Nanobody design against a DUF1330 domain-containing protein from Citrobacter sp. C1

Target sequence: MFKKNLLVVLTACTLIFTSAAPAHSVEVTSHAYVIANYDIKDPTIYQKYKDVAGPLVQKYNGKVTVFNESVKAKEGRPHSLFAIAEFPSIEYAERFYNSPEYTAVKKLRVASTDGWVIITKGN

Starting nanobody (VHH), numbered sequentially along the chain: QVQLVESGGGLVQAGGSLRLSCAASGSISNFIIMGWYRQAPGKQRELVAAIINERIYTYADSVKGRFTLSRDNAKNTVYLQMNSLKPEDTAVYYCNVLSRRDYWGQGTQVTVSS

Predicted complex (target, then binder):
């Protein structure tokens, strides 16, 4: 009598605990990029932006992978400064860009440059 | 090398006030960011208030008009006055100083009951 009941309880407990498989519903996420191309019109104001922007990218889990103040144009008419900040996903890039810290210091960049900034996914 | 120690957290009823203090053990000069972040359970850490480049004050939209960041440079201390507290302000609050390195305090719990 005792052997049959003990075996059934052990089997049932084992099967119940094996139902917790890890979920891999996480999508493959592409890196994302904040890309800037502009000319510096006021170097003094721009330096105040520059001192904060790089460290702030890092604080938001990004990395500045390109920063060149004098790019070689091959075709078209780019502005002279080109910068790329890489983030783990578009959501990270948007969190950086829309952060209160970046919203405050972005005014310094806008006031001291002419050009554009975009956010895009990578492949 | 900077050590950051938060104090002033606790339990308070909605509509109440708390004042957080963050004392730095070393000199803090030429900082990029000095202020407060918070993290509620299951959420990402977010900015509450900061001084940027020693002079630009910024606040999260959710706390504007209720929270005031201030500092006492002689004491190497930053303060967060939190008024009109809401249950949504419940979080661990972290002092942060970003200079050449990113320094964080251990955090202080703020709990706002309804």
């Amino acid at each position: 009598m005792f052997k049959k009941n003990l075996l059934v309880v052990l089997t049932a407990c084992t099967l119940i605990f094996t139902s917790a498989a890890p979920a891999h519903s996480v999508e493959v996420t592409s890196h994302a990029y904040v890309i800037a191309n502009y000319d510096i019109k006021d170097p003094t104001i721009y330096q105040k932006y520059k001192d904060v922007a790089g460290p702030l990218v890092q604080k938001y889990n990004g990395k500045v992978t390109v920063f060149n103040e004098s790019v070689k144009a091959k075709e078209g008419r780019p502005h002279s400064l080109f910068a790329i900040a890489e983030f783990p996903s578009i959501e990270y890039a948007e969190r950086f860009y829309n952060s209160p810290e970046y919203t405050a210091v972005k005014k310094l960049r806008v006031a001291s440059t002419d050009g554009w900034v975009i956010i895009t996914k990578g492949n | 090398q900077v050590q950051l120690v938060e104090s002033g957290g606790g339990l308070v009823q909605a509509g109440g006030s708390l004042r957080l203090s963050c004392a730095a053990s070393g000199s803090i000069s030429n900082f990029i960011i000095m202020g407060w972040y918070r993290q509620a359970p299951g959420k990402q850490r977010e900015l509450v208030a900061a001084i940027i480049n020693e002079r630009i004050y910024t606040y999260a939209d959710s706390v504007k008009g209720r929270f005031t960041l201030s500092r006492d440079n002689a004491k190497n201390t930053v303060y967060l006055q939190m008024n009109s507290l809401k249950p949504e302000d419940t979080a661990v609050y972290y002092c942060n100083v970003l200079s050449r390195r990113d320094y964080w305090g251990q955090g202080t719990q703020v709990t706002v009951s309804s």

All structures and mutation effects described here come from computational prediction, and none is measured.

The first candidate carries Tyr59→Thr/Asn96→Arg/Leu98→Thr, and predicted affinity decreases sharply. In the starting design, binder Asn96 hydrogen-bonds to target Lys59, while binder Tyr59 and Leu98 only graze the target. Arginine would bring a positive charge near that lysine, but the candidate has no reliable placement in which to check this.

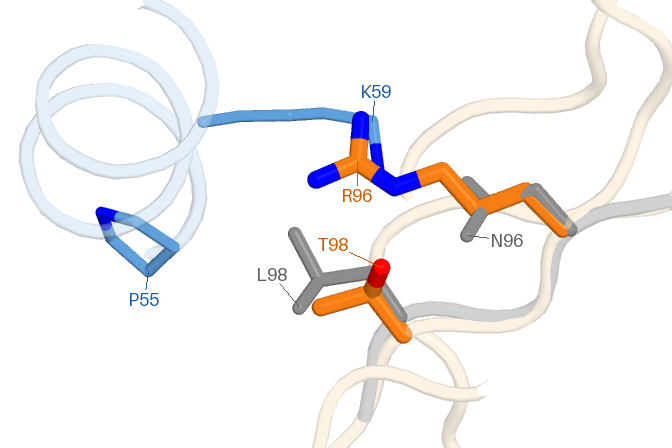
Asn96→Arg/Leu98→Thr overlaid on the parent pose near target Pro55 and Lys59, with old side chains gray, new ones orange and target residues blue. The close-ups each come from a single predicted structure, whose polar contacts are dashed; the text follows the consensus of the predictions, so the two can differ.

With Ile32→Tyr/Ile33→Val/Thr58→Asn, the modelled interface deteriorates badly and the binding mode becomes uncertain. In the parent sequence, Ile32 lies against target Val52 and Pro55, Ile33 against target Lys59, and Thr58 hydrogen-bonds to the backbone of target Pro100. All three contacts are disturbed together, so none can be singled out.

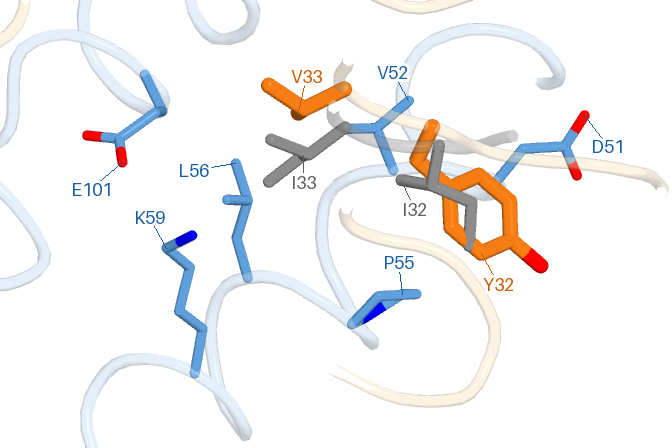
Ile32→Tyr/Ile33→Val near target Val52, Pro55 and Lys59.

Ile32→Asn/Ile33→Pro/Asn53→Ser brings a large decrease in predicted affinity, with no dependable pose. Binder positions 32 and 53 both rest on target Val52, and their smaller replacements offer it less surface. Proline may also distort the binder's CDR1 backbone.

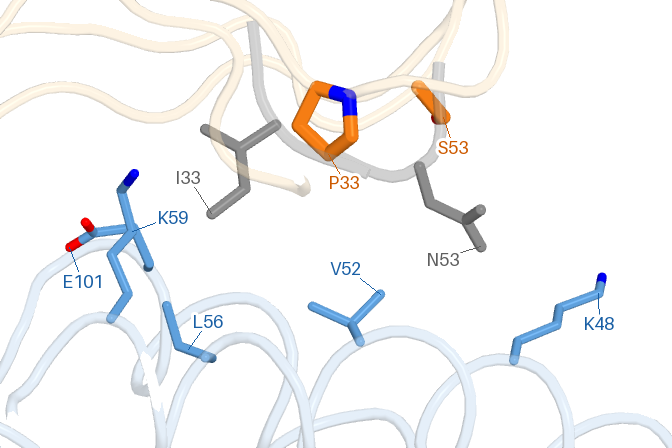
Ile33→Pro/Asn53→Ser overlaid on the parent pose near target Val52 and Lys59.

Next comes Ile32→Leu/Tyr59→Met/Asn96→Leu, for which the modelled interface deteriorates severely. The new contacts are unresolved. Leucine keeps binder position 32 hydrophobic, but at position 96 it cannot supply asparagine's hydrogen bond to target Lys59, a plausible cost.

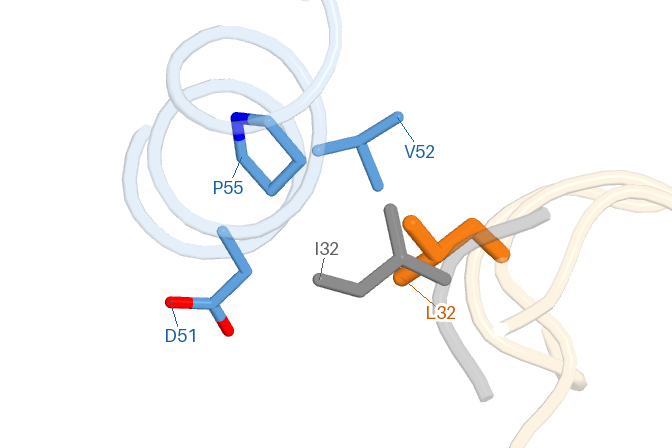
Ile32→Leu beside target Asp51, Val52 and Pro55.

Predicted affinity decreases steeply for Ile33→Phe/Tyr59→Arg/Asp102→Asn, which cannot be placed reliably. Binder Asp102 in CDR3 forms a salt bridge with target Lys59, and asparagine lacks the necessary charge. The ring at binder position 33 might also crowd that lysine.

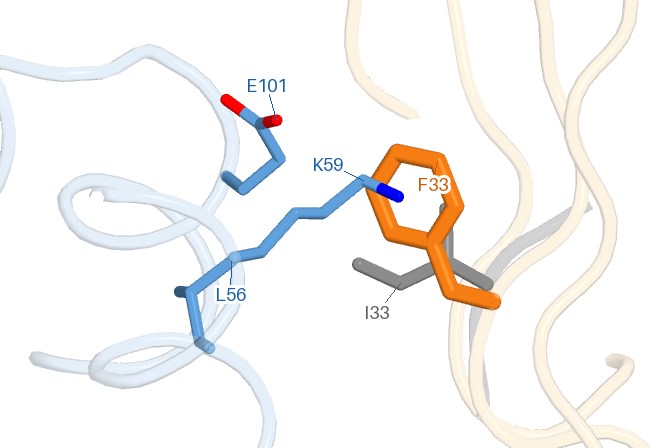
Ile33→Phe overlaid on the parent pose near target Leu56, Lys59 and Glu101.

Under Ile56→Phe/Thr58→Ser/Asp102→Ile, the modelled interface deteriorates greatly and the pose is doubtful. Binder Ile56 only brushes target Ala104 and Leu108, and serine retains the hydroxyl of Thr58. Losing the salt bridge from Asp102 is therefore the clearest suspect, though it is not isolated.

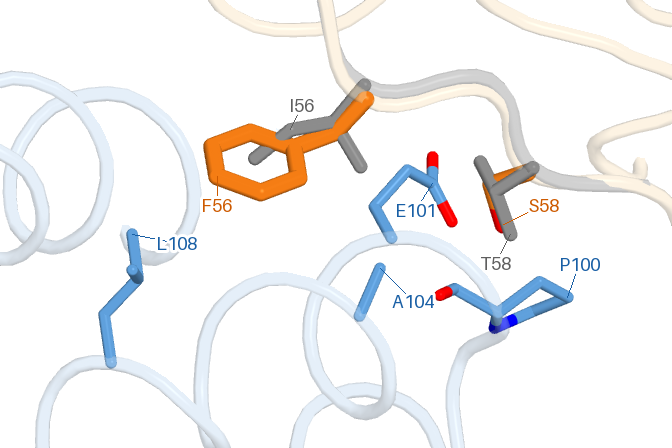
Ile56→Phe/Thr58→Ser overlaid on the parent pose near target Pro100, Ala104 and Leu108.

The single mutation Asn53→Leu increases predicted affinity. Asparagine at this CDR2 position contacts only target Val52, whereas leucine also reaches target Lys48. A nonpolar side chain probably suits both the valine and the lysine's hydrocarbon stem. Although binder Ile33 loses its packing with target Lys59, this candidate becomes the parent sequence.

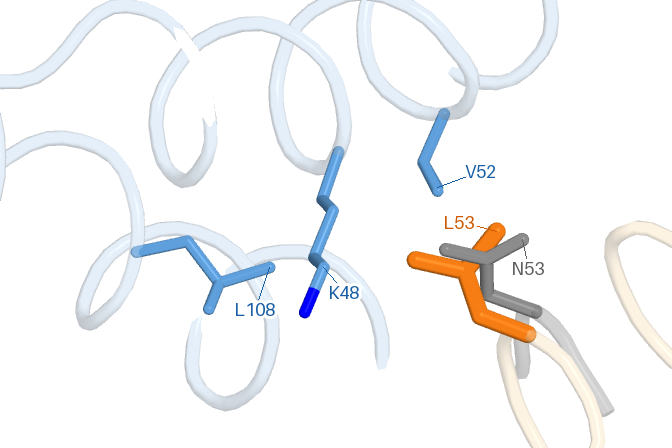
Asn53→Leu beside target Lys48 and Val52.

Ile52→Lys/Arg55→Trp/Asp102→Tyr makes the modelled interface deteriorate drastically, leaving no trustworthy pose. Binder Ile52 sits against target Val52, Glu101 and Val105, a largely nonpolar spot that may not tolerate lysine. The salt bridge to target Lys59 is given up too. Any benefit from removing binder Arg55, whose charge starts out near target Lys48, is hidden.

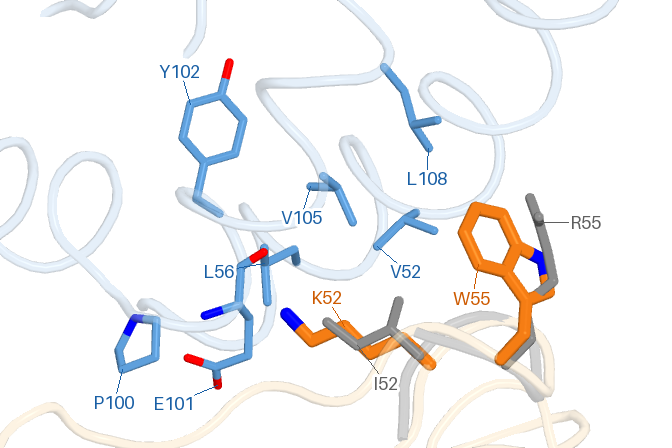
Ile52→Lys/Arg55→Trp overlaid on the parent pose near target Val52, Glu101 and Val105.

For Leu53→Pro/Tyr59→Lys/Asn96→Leu, predicted affinity decreases by a wide margin and the contacts cannot be read. Proline replaces the binder leucine covering target Lys48 and Val52 and may constrain CDR2. Leucine at binder position 96 again forfeits a hydrogen bond to target Lys59.

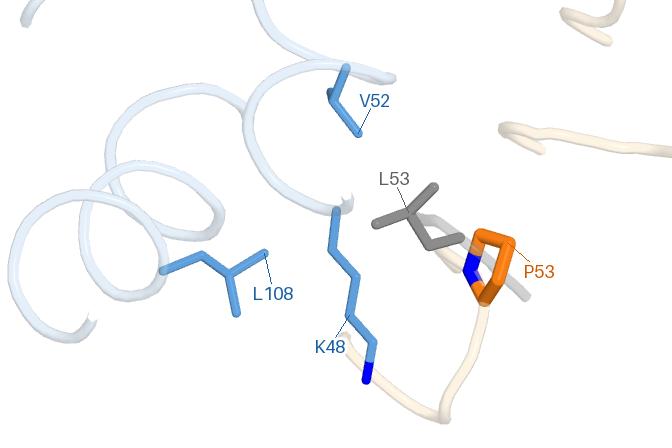
Leu53→Pro overlaid on the parent pose near target Lys48 and Val52.

The candidate with Ile52→Leu/Arg55→Ile/Ile56→Thr shows a large deterioration of the modelled interface and no settled placement. Leucine matches binder Ile52 in size but branches differently, so shape may matter against target Val52 and Val105. The two other CDR2 mutations could equally be responsible.

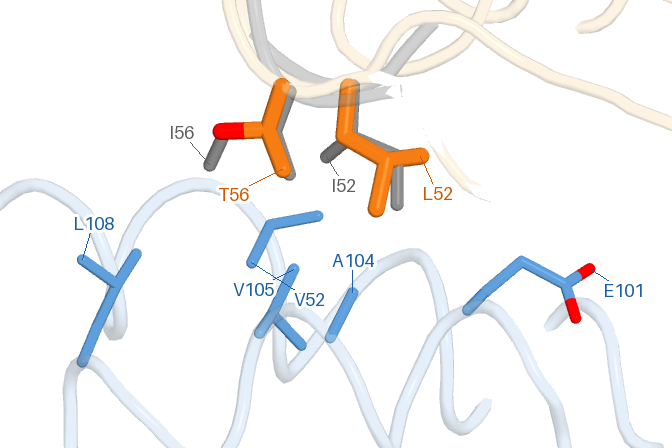
Ile52→Leu/Ile56→Thr near target Val52, Val105 and Leu108.

After Ile52→Phe/Thr58→Ile/Leu98→Tyr, predicted affinity decreases heavily, and the pose is again unreliable. Phenylalanine may be too bulky for the space that binder Ile52 fills. Isoleucine at binder position 58 has no hydroxyl to offer the backbone of target Pro100.

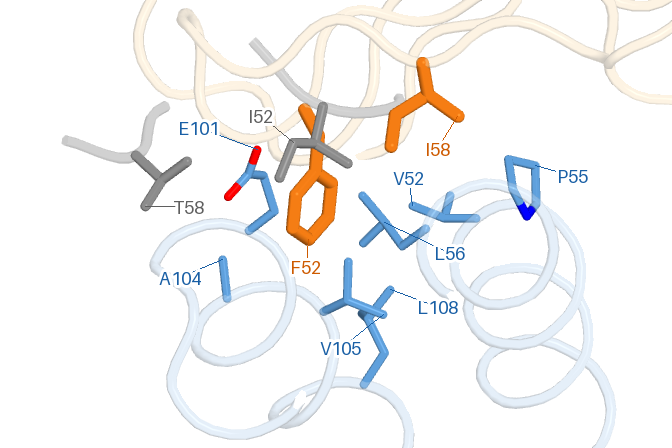
Ile52→Phe/Thr58→Ile near target Val52, Glu101 and Val105.

Ile52→Val/Leu53→Ile/Thr58→Ala causes the modelled interface to deteriorate sharply, this time with readable contacts. The shorter valine at binder position 52 keeps target Glu101 but loses both target valines. Binder Ile53 holds target Val52 but misses Lys48, and binder Ala58 touches target Pro100 without the hydrogen bond. Binder Ile33 gains packing with target Lys59 and Glu101, apparently too little to offset three weakened CDR2 contacts.

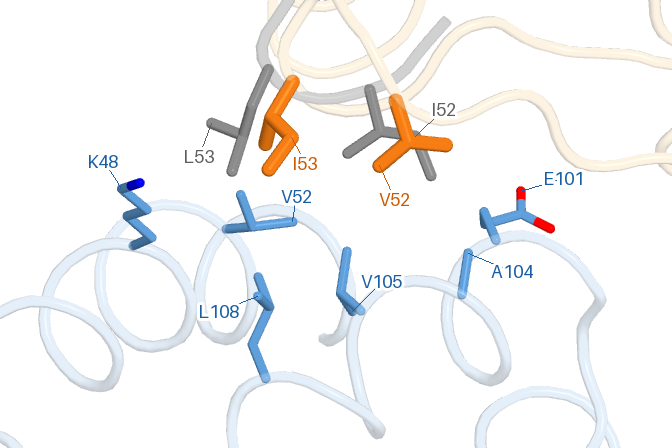
Ile52→Val/Leu53→Ile near target Lys48, Val52 and Val105.

On its own, Ile32→Asn decreases predicted affinity. The binder's asparagine keeps contact with target Val52 and adds a hydrogen bond to the backbone of target Asp51, but it leaves target Pro55. The polar bond seems not to repay the lost hydrophobic contact, and the parent sequence stays unchanged.

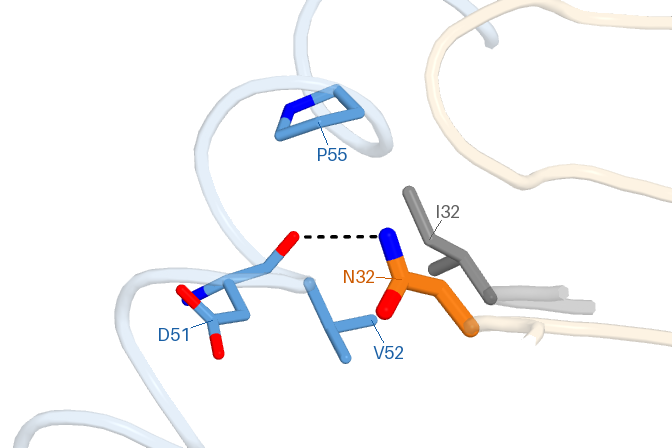
Ile32→Asn beside target Asp51, Val52 and Pro55.

With Ile32→Asn/Ile33→Leu/Leu98→Met, the modelled interface improves. Binder Leu98 only skims target Pro55 and Lys59, whereas the longer, flexible methionine settles against both and against target Leu56. Binder Leu33 rests on target Glu101, which isoleucine hardly reaches, and framework Tyr37 gains a hydrogen bond to target Lys59. Binder Asn32 now makes only faint contact. Since that mutation alone is unfavorable, the gain probably comes from Leu33, Met98 or both. All three pass into the parent sequence.

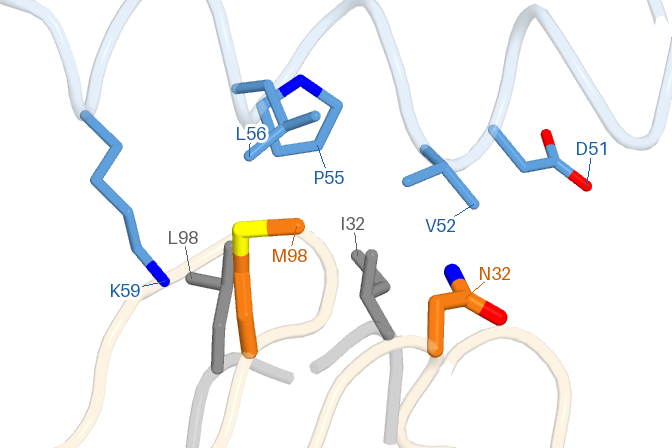
Ile32→Asn/Leu98→Met near target Val52, Pro55, Leu56 and Lys59.

Predicted affinity increases with Asn30→Arg/Met34→Val/Tyr59→Gln. Binder positions 30 and 34 have no steady target contact before or after, and Gln59 grazes target Pro100 as tyrosine does. Neighboring binder Thr58 gains packing against that proline, but the contacts do not otherwise explain the result. This candidate becomes the parent sequence.

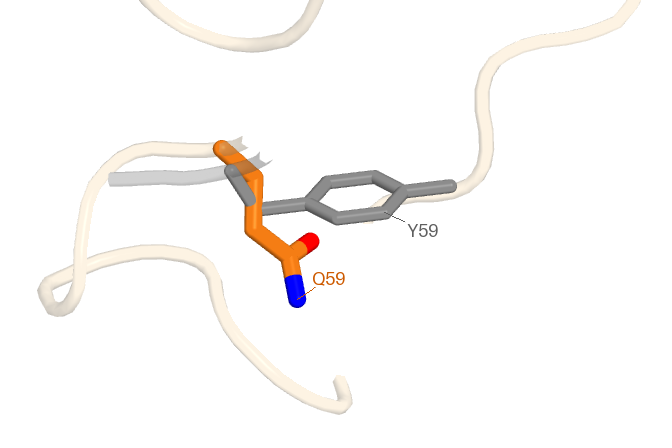
Tyr59→Gln, with no target residue close enough to be drawn.

Asn32→Asp makes the modelled interface deteriorate severely, and no credible pose remains. Binder Asn32 only lightly touches target Asp51 and Val52. Aspartate is nearly the same shape, so repulsion from Asp51 is the likely cause: even a marginal position can be sensitive to charge.

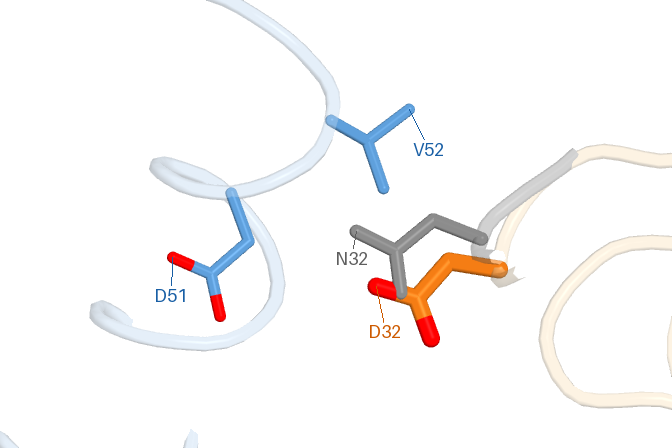
Asn32→Asp overlaid on the parent pose near target Asp51 and Val52.

With Asp102→Arg, predicted affinity decreases dramatically and the placement becomes uncertain. Binder Asp102 lies against target Lys59 and forms a salt bridge with it. Arginine presumably turns that attraction into repulsion. This isolated mutation fits the earlier losses in candidates with asparagine, isoleucine or tyrosine here.

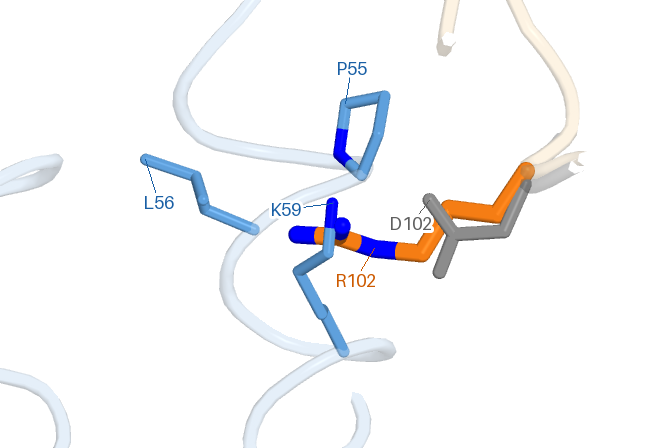
Asp102→Arg overlaid on the parent pose near target Pro55, Leu56 and Lys59.

The best design overall carries Asn30→Arg/Ile32→Asn/Ile33→Leu/Met34→Val/Asn53→Leu/Tyr59→Gln/Leu98→Met. Its modelled interface is confident and far better than that of the starting design.

Final sequence: QVQLVESGGGLVQAGGSLRLSCAASGSISRFNLVGWYRQAPGKQRELVAAIILERIYTQADSVKGRFTLSRDNAKNTVYLQMNSLKPEDTAVYYCNVMSRRDYWGQGTQVTVSS

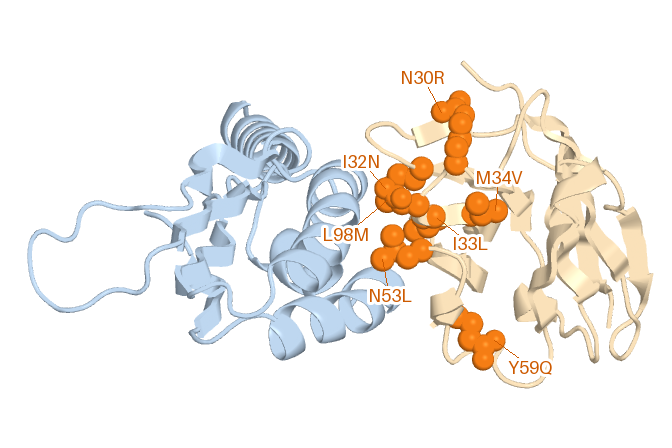
The final complex, with the target pale blue, the binder pale orange and side chains that differ from the start as orange spheres.

The predictions favor a binder that surrounds Lys59 on the target's helical surface. Binder Asp102 supplies a negative charge, Asn96 and Tyr37 supply hydrogen bonds, and Trp104 and Met98 add packing, with the methionine also covering target Pro55 and Leu56. Around target Val52, they favor aliphatic side chains: isoleucine at binder position 52, reaching target Glu101 and Val105, and leucine at 53, reaching target Lys48.

Binder Thr58 offers a hydroxyl to the backbone of target Pro100, while Leu33, Tyr37 and Leu47 meet target Glu101. Framework Gln44 hydrogen-bonds to target Arg95. The framework contacts are never varied, so their importance is untested.

The clearest things to avoid are a positive charge at binder position 102 and a negative one at 32. Every candidate replacing binder Ile52, Thr58 or Asn96 also has much lower predicted affinity, so these are best kept, although each is changed only alongside other mutations.